# Nanobody substitutions against phosphoribosyl-AMP cyclohydrolase

The target was phosphoribosyl-AMP cyclohydrolase from Thermodesulfobacteriaceae: MTYSPNFEKGNGLVPAIIQDYQTGKILMLGFLNKLAWEKTLETGLVHFYSRTRDKLWLKGETSGHYLVLKEIYVDCDEDTLLFKVEPKGPVCHEGYMSCFYRKLENGKLKIVEKKLYHPEEVYGKA

The starting nanobody, numbered sequentially along its chain: QVQLVESGGGLVQAEGSLRLSCLVSGDDSPARSLGWYRQAPGKQREFVARILIFGIIQYADSVRGRFTISKDNSKKTLYLQMGSLQPEDTAVYYCRLRGADPYWGQGTQVTVSS

Predicted complex (target, then binder):
Amino acid sequence: MTYSPNFEKGNGLVPAIIQDYQTGKILMLGFLNKLAWEKTLETGLVHFYSRTRDKLWLKGETSGHYLVLKEIYVDCDEDTLLFKVEPKGPVCHEGYMSCFYRKLENGKLKIVEKKLYHPEEVYGKA
Amino acid sequence: QVQLVESGGGLVQAEGSLRLSCLVSGDDSPARSLGWYRQAPGKQREFVARILIFGIIQYADSVRGRFTISKDNSKKTLYLQMGSLQPEDTAVYYCRLRGADPYWGQGTQVTVSS
Repeated sequence: MTYSPNFEKGNGLVPAIIQDYQTGKILMLGFLNKLAWEKTLETGLVHFYSRTRDKLWLKGETSGHYLVLKEIYVDCDEDTLLFKVEPKGPVCHEGYMSCFYRKLENGKLKIVEKKLYHPEEVYGKA
Repeated sequence: QVQLVESGGGLVQAEGSLRLSCLVSGDDSPARSLGWYRQAPGKQREFVARILIFGIIQYADSVRGRFTISKDNSKKTLYLQMGSLQPEDTAVYYCRLRGADPYWGQGTQVTVSS
């Protein structure tokens, strides 16, 4: 019998924290429904569910910046996942390695990461 | 490039056993799943058994307890040990590798006579 996290508690969704397997950097948070969980285990590539688009998506399907799954950790309540991954490129669609590229300082958001690509070059045509 | 070559099929009497093999070449990623599917004459291809990432094993209900899937990473070979075979198990058996895209072998025929 295959383990499954507690989707019922989160109204069909479980969040996953995405961490770089080698550097330990926190890259993003995304949500999985049961199908996304199953596809992730089947392919070894992280899939998410988008609530705003009401659809399954393979992270990196447009950019080629897939998240190759290395390890799965489950929190004490079994309702939150930690995926340690090998990212195949910058993770944030805004062009940064991490979606957490802004730091709150003195009441303002400051960009504290290097922009690695311009989104219009990746998402505008492909 | 990925290639999958099945072998081990043949004719066997009901209640007999067969072991299928699938040699995987051109893929050395541990992050992909491997499995067996089958297609009987006039029917759609159906899932039989698979090994997902982290060694998670799944079986179709119709074969649970009779079939055992395994792999030998050193030989790059996926196996299906089929026991207690019945005429209903007669089909072409296909090896499948699944990453972002699926890859299929050519299939091997299993025929179970009553």

All structures and binding outcomes described here are computational predictions, not measurements.

Trial 1. Gly99Ser changed a CDR3 residue that only grazed the target's Thr43. The variant ranked better than the starting design and became the current lead. Ser99 lightly touched both Thr43 and Leu45. Elsewhere, the binder's Pro30 gained contact with target Val68 and its Ala100 with target Tyr66, while its Arg98 lost a salt bridge to target Glu42. Serine is less flexible than glycine, so it may have settled the loop into a more useful shape.

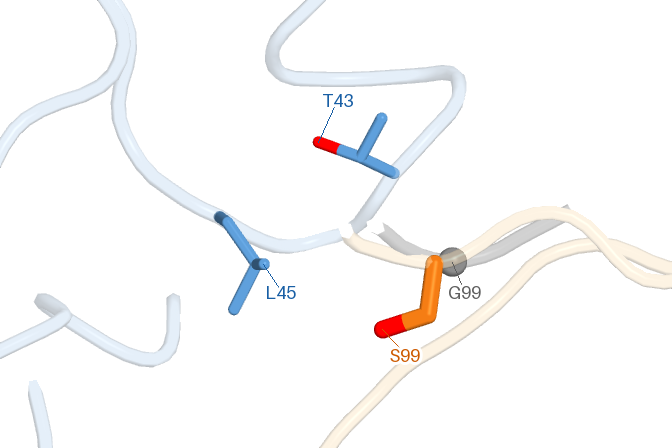
Gly99Ser beside Thr43 and Leu45, with the old side chain gray, the new one orange and target residues blue. The close-ups each come from a single predicted structure, whose polar contacts are dashed; some don't hold up in repeat predictions, and the text doesn't count them.

Trial 2. Ala31Asp replaced a CDR1 alanine that rested against the target's Gly44. It ranked far worse than the current lead. The binder could not be placed reliably, so there were no new contacts to read. A methyl group lying against a glycine probably has little room to grow, and a charged replacement would also have to shed water.

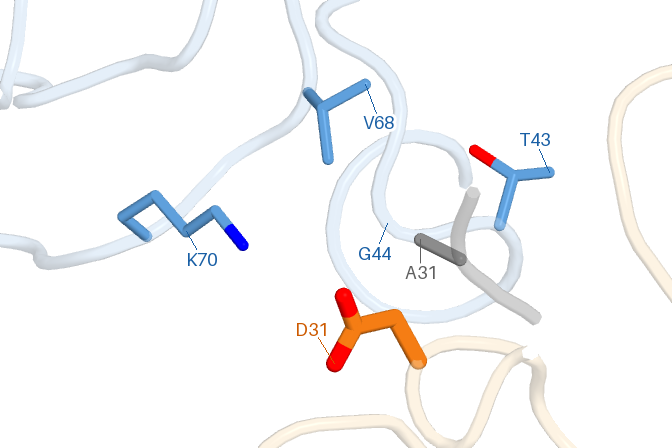
Ala31Asp laid onto the earlier design's pose, near target Thr43, Gly44, Val68 and Lys70.

Trial 3. Pro30Ser removed the CDR1 proline that leaned on the target's Val68. This design ranked far worse, and its binding position was uncertain. Proline offers a nonpolar ring and restrains the backbone, and serine likely gave up both advantages.

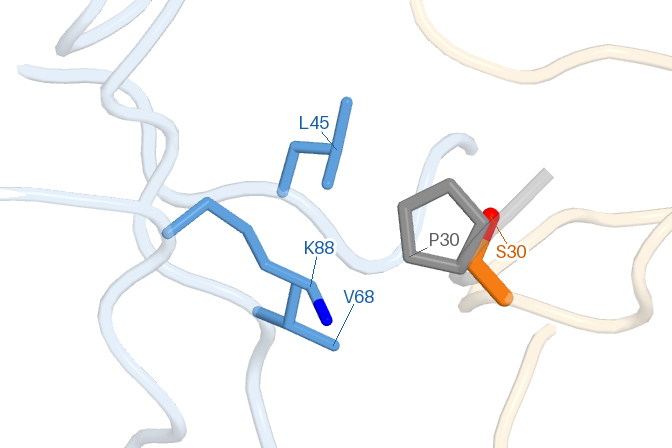
Pro30Ser laid onto the earlier design's pose, with target Leu45, Val68 and Lys88.

Trial 4. Phe54Tyr added a hydroxyl to the CDR2 ring that lay along the target's strand at Leu69, Lys70, Glu71 and Ile72. The result ranked far worse than the current lead. No dependable binding mode emerged. The ring may fit so closely that an extra oxygen has neither space nor a hydrogen-bond partner.

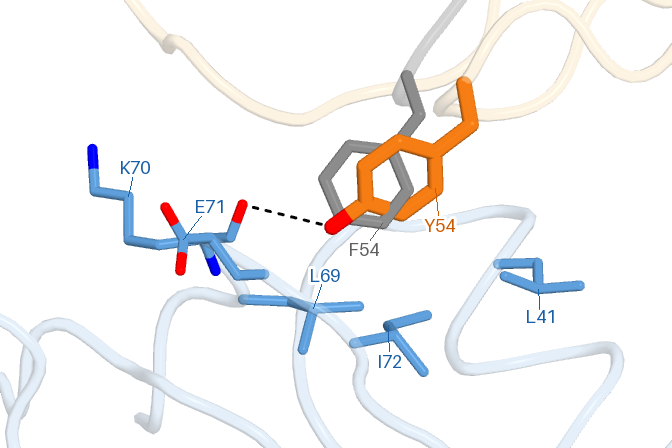
Phe54Tyr with target Leu41, Leu69, Lys70, Glu71 and Ile72.

Trial 5. Phe54Trp put a larger, double ring in place of the same phenylalanine, against target residues Leu69 to Ile72. It ranked far worse, again without a trustworthy placement. Taken with tyrosine, this suggested that the site suits the size and shape of phenylalanine, and that being aromatic is not enough.

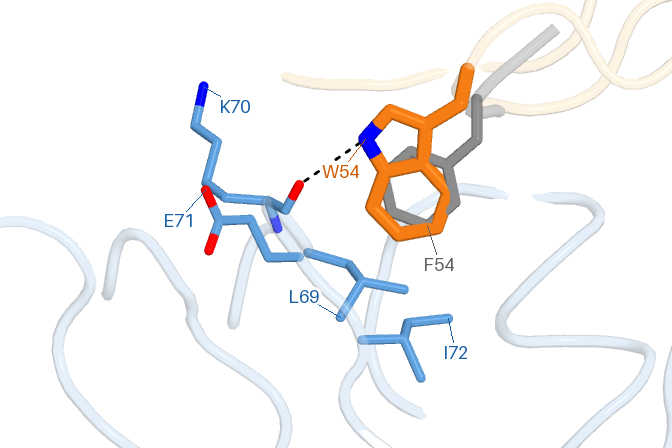
Phe54Trp with target Leu69, Lys70, Glu71 and Ile72.

Trial 6. Ser33Gly + Gly55Asp + Asp101Arg changed one residue in each CDR. Ser33 had touched the target's Glu42 and hydrogen-bonded to its backbone, while the other two had no lasting target contact. The combination ranked better, and all three substitutions were carried forward in the current lead. Gly33 made a backbone-to-backbone hydrogen bond with Glu42, and the binder's Ala31 gained contact with target Leu45. Asp55 and Arg101 stayed clear of the target. Losing the serine side chain may have let CDR1 sit closer, but no substitution was tested alone, so none can take the credit.

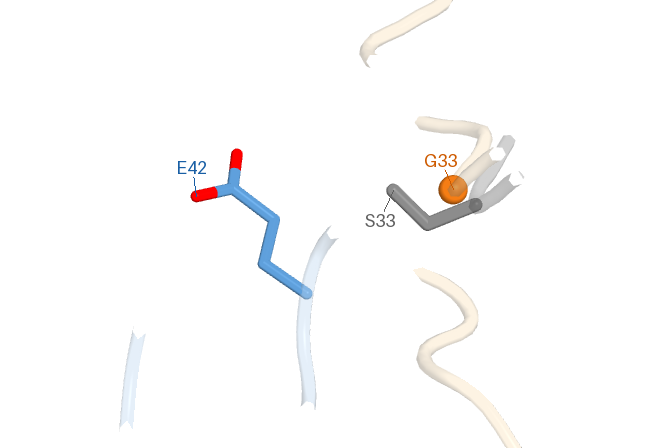
Ser33Gly beside target Glu42.

Trial 7. Ala31Asp was applied to the new lead, where the alanine touched both Gly44 and Leu45 of the target. The variant ranked far worse. Asp31 formed a salt bridge with target Lys70, but the binder's Arg32 lost its backbone hydrogen bond to target Thr43. An exposed charge pair was apparently a poor trade for the close fit of the loop.

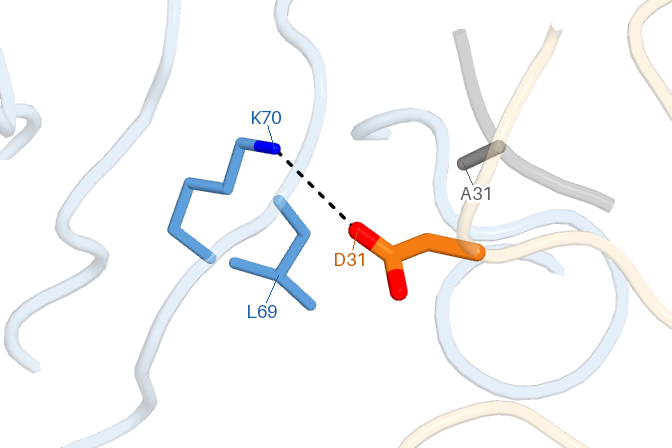
Ala31Asp near target Leu69 and Lys70, with the old binder laid onto the new pose.

Trial 8. Pro30Glu + Ala31Asp + Arg32His rewrote three consecutive CDR1 residues. On the target, Pro30 had touched Val68, Ala31 had touched Gly44 and Leu45, and Arg32 had bonded to Thr43 through the backbone. Together they ranked far worse than the current lead. Neither acidic residue kept a steady contact, and His32 only brushed Glu42 and Thr43. The loop seemed to have lost most of its hold, though this trial could not apportion the damage.

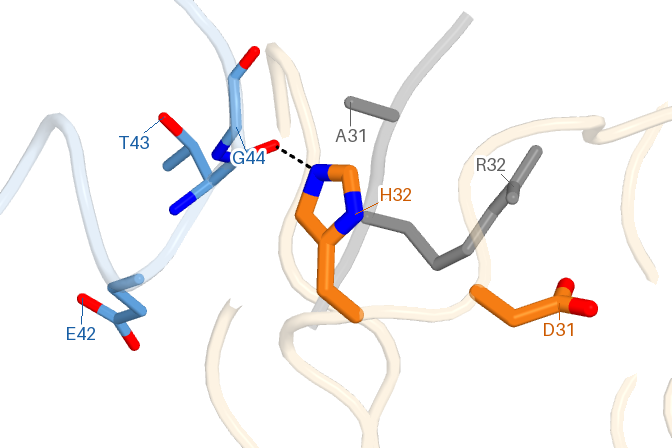
Ala31Asp and Arg32His near target Glu42, Thr43 and Gly44, with the old binder laid onto the new pose.

Trial 9. Arg32His was tested alone, at the residue whose backbone bonded to the target's Thr43. It ranked about the same, and the current lead was kept. His32 made the same hydrogen bond. Since that bond uses main-chain atoms, the arginine side chain was probably dispensable, provided its replacement left the loop in place.

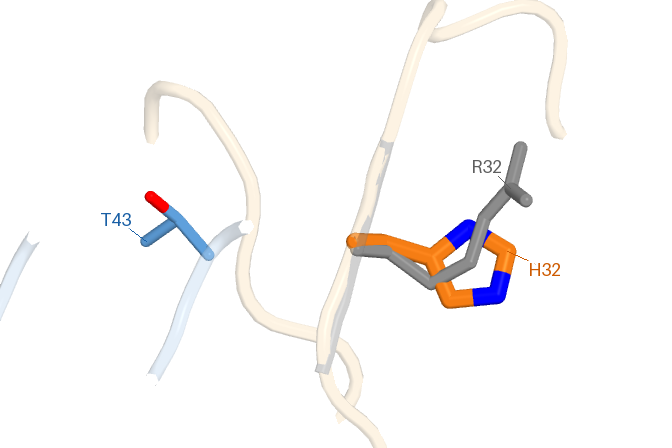
Arg32His beside target Thr43.

Trial 10. Pro30Glu, on its own, exchanged the ring resting on the target's Val68 for a flexible acidic side chain. This ranked far worse and left the binder's position unresolved. Both polar replacements for Pro30 had now fared badly, consistent with a need for its rigidity, its nonpolar surface or both.

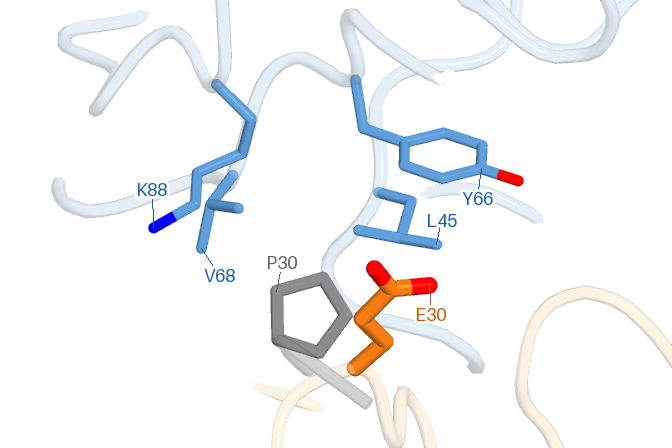
Pro30Glu laid onto the earlier design's pose, with target Leu45, Tyr66, Val68 and Lys88.

Trial 11. Ser99Thr added a methyl group to the CDR3 serine that skimmed the target's Thr43 and Leu45. The design ranked far worse than the current lead. Thr99 made the same faint contacts, so these did not explain the drop. One possibility is that serine restrains the loop enough, while branching next to the backbone pushes it toward a less suitable shape.

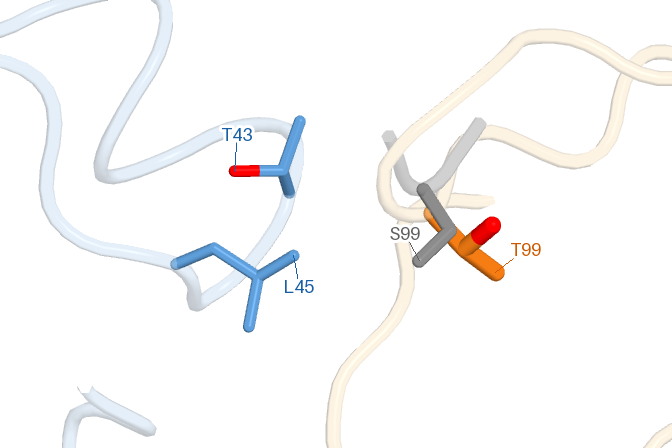
Ser99Thr beside target Thr43 and Leu45.

Trial 12. Ser29Phe placed an aromatic ring at a CDR1 position that had no consistent contact with the target. It ranked far worse. Phe29 found no partner either, and the binder's Ala31 lost its contact with target Leu45. The bulky ring may have distorted the loop, disturbing the interface without being part of it.

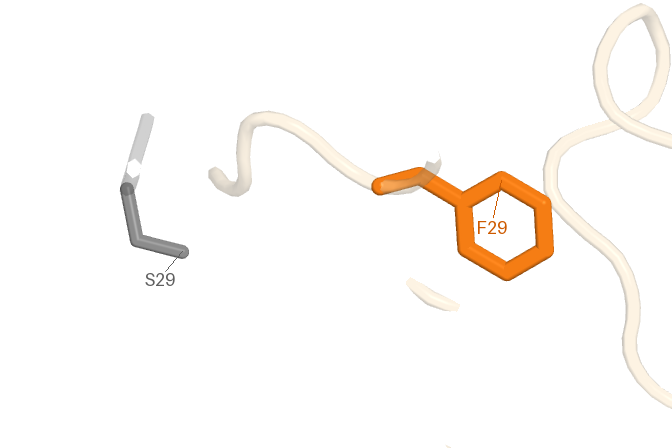
Ser29Phe, with the old binder laid onto the new pose and no target residue close enough to draw.

Trial 13. Leu52Tyr altered the CDR2 leucine that sat against Leu41 and Glu42 in a helix of the target. The variant ranked far worse, with no credible bound arrangement. A long, rigid ring was probably too much for a space that had accommodated a compact aliphatic side chain.

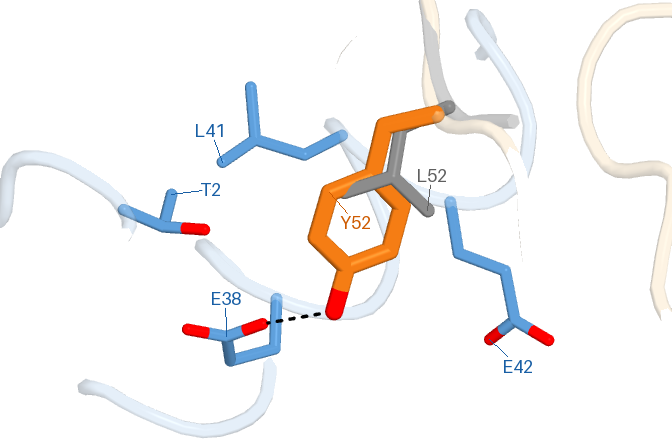
Leu52Tyr with target Thr2, Glu38, Leu41 and Glu42.

Trial 14. Ala31Asn put a neutral amide where the alanine met the target's Gly44 and Leu45. Compared with the current lead, it ranked far worse. Asn31 only glanced off Thr43, Gly44 and Leu69. The binder's Phe54 and Ile56 gained contact with target Leu41, but Pro30 left target Val68 and Arg32 lost its bond to target Thr43. Asparagine resembles aspartate without the charge, which pointed to size or polarity as the problem.

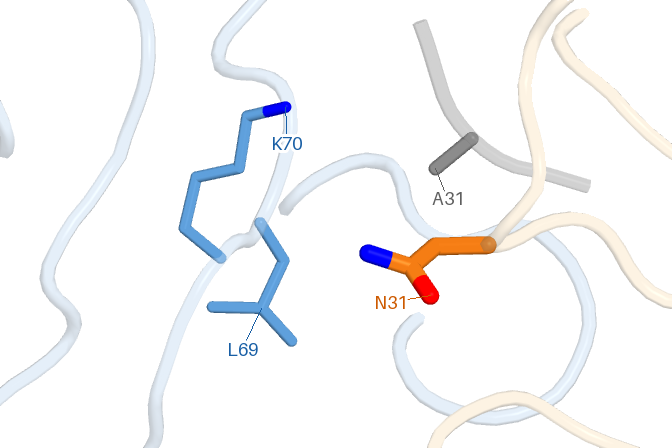
Ala31Asn near target Leu69 and Lys70, with the old binder laid onto the new pose.

Trial 15. Ser29Phe + Ala31Asp + Arg32His combined three CDR1 changes. Ser29 had been clear of the target, Ala31 had lain against its Gly44 and Leu45, and Arg32 had bonded to its Thr43 backbone. This combination ranked worse. Phe29 and Asp31 made no stable contacts, and the binder's Pro30 came away from target Val68. His32, however, hydrogen-bonded to the Thr43 backbone and rested on Thr43 and Gly44. That may be why the drop was smaller than with Ser29Phe or Ala31Asp alone.

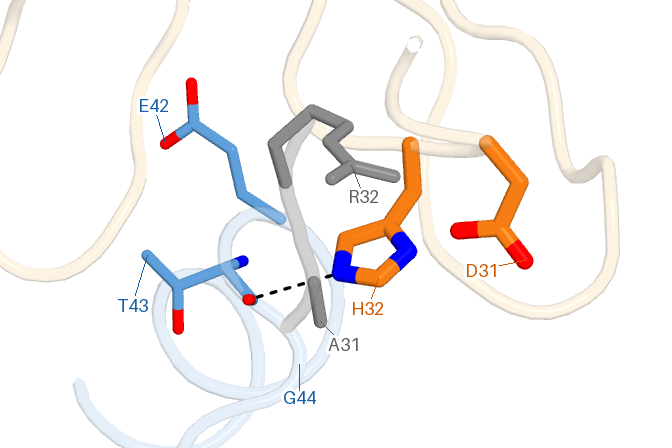
Arg32His and Ala31Asp near target Glu42, Thr43 and Gly44, with the old binder laid onto the new pose.

Trial 16. Arg32Trp brought the largest side chain to the position that shared a backbone hydrogen bond with the target's Thr43. It ranked far worse than the current lead. Trp32 lacked that bond and made only faint contact with Glu42 and Thr43. The binder's Gln58 also lost a hydrogen bond to target Thr2. Unlike the smaller histidine, tryptophan seemed to shift the binder out of position.

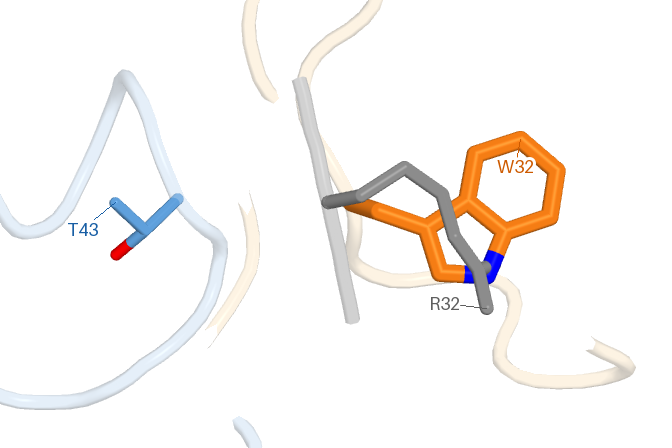
Arg32Trp beside target Thr43.

Trial 17. Ala31Asp + Arg32His + Gln58Glu spanned CDR1 and CDR2. The old residues had contacted, respectively, the target's Gly44 and Leu45, its Thr43 backbone, and its Thr2. The design ranked worse. Glu58 kept the hydrogen bond to Thr2, and His32 again bonded to the Thr43 backbone and leaned on Thr43 and Gly44. Asp31 had no steady partner, and the binder's Pro30 lost target Val68. The resemblance to trial 15 suggested that the shared pair drove the result, though Gln58Glu was never isolated.

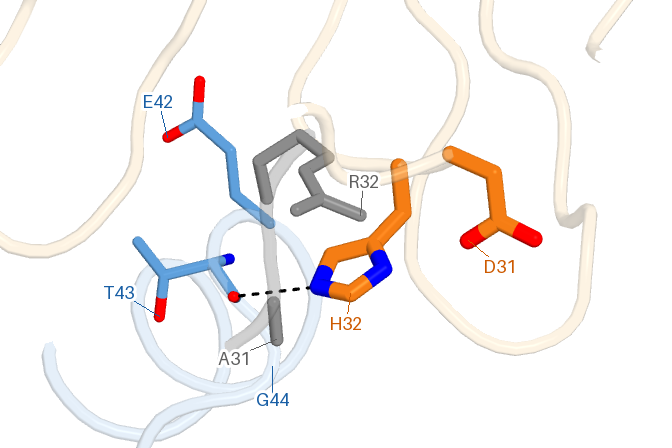
Arg32His and Ala31Asp beside target Glu42, Thr43 and Gly44, with the old binder laid onto the new pose.

Trial 18. Leu52Ile moved the branch point of the side chain lying against the target's Leu41 and Glu42. The variant ranked better and took over as the current lead. Ile52 touched the same two residues, and the binder's Ile56 lost contact with target Thr2, so the contacts did not account for the gain. Isoleucine may fit the space more neatly or steady the CDR2 backbone, without the bulk of tyrosine.

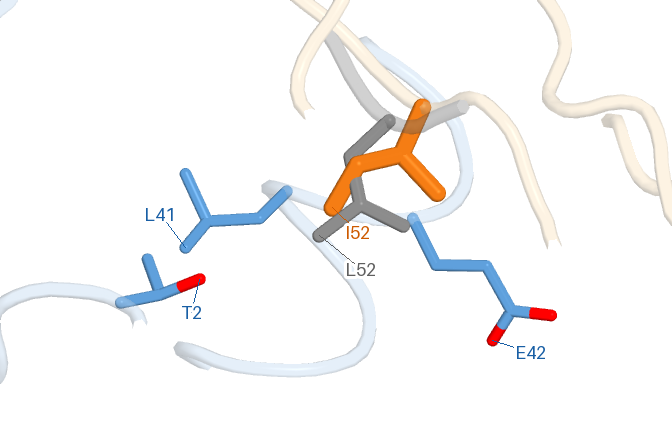
Leu52Ile with target Thr2, Leu41 and Glu42.

Trial 19. Ala31Val enlarged the alanine beside the target's Gly44 and Leu45 while keeping it nonpolar. It ranked far worse than the current lead. Val31 only grazed target Thr43, and the binder's Arg32 lost its backbone bond to that residue. Acidic, neutral polar and hydrophobic replacements had all broken this bond, making lack of room the simplest explanation.

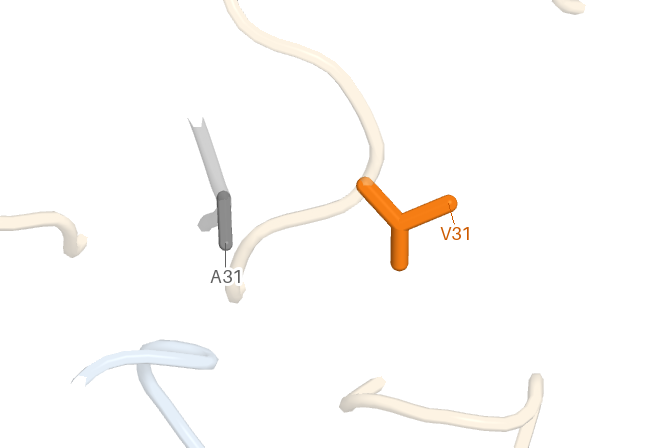
Ala31Val, with the old binder laid onto the new pose and no target residue near enough to draw.

The best design overall came from trial 18 and carried Ser33Gly + Leu52Ile + Gly55Asp + Gly99Ser + Asp101Arg. It ranked far better than the start, and its predicted interface was moderately confident.

Its sequence was: QVQLVESGGGLVQAEGSLRLSCLVSGDDSPARGLGWYRQAPGKQREFVARIIIFDIIQYADSVRGRFTISKDNSKKTLYLQMGSLQPEDTAVYYCRLRSARPYWGQGTQVTVSS

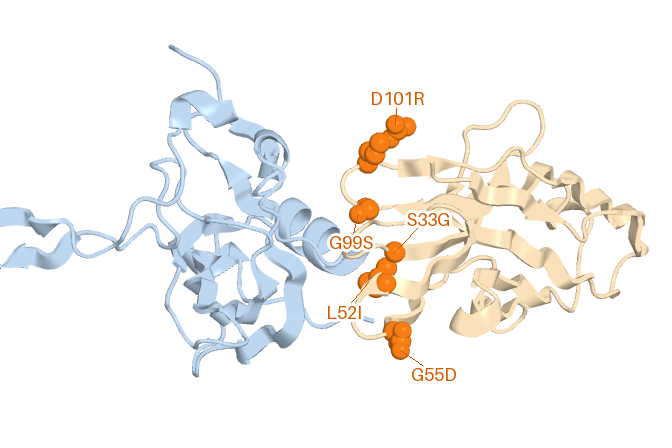
The final complex, with the target pale blue, the binder pale orange and side chains that differ from the start as orange spheres.

For this target, the predictions favor a binder that fits closely along Leu41 to Leu45, where a helix gives way to a loop. The binder's Ile53, Gly33 and Arg32 made backbone hydrogen bonds to target Leu41, Glu42 and Thr43, respectively. Its Arg50 and Arg96 formed salt bridges with Glu42, although Arg96 and Arg98 also lay near the like-charged target Lys39. None of these three arginines was varied.

Around that core, the predictions favor precise shapes. In CDR1, that means proline at 30 against target Val68, alanine at 31 against Gly44 and Leu45, and arginine or histidine at 32. In CDR2, it means a compact aliphatic residue at 52, with isoleucine ahead of leucine, and phenylalanine at 54 along the target's Leu69 to Ile72. In CDR3, serine at 99 did better than glycine or threonine.

The main thing to avoid is added bulk, which was predicted to hurt at binder positions 29, 31, 32, 52, 54 and 99, along with polar replacements for Pro30. In these models, a new salt bridge or side-chain contact did not make up for dislodging CDR1 from the target's backbone.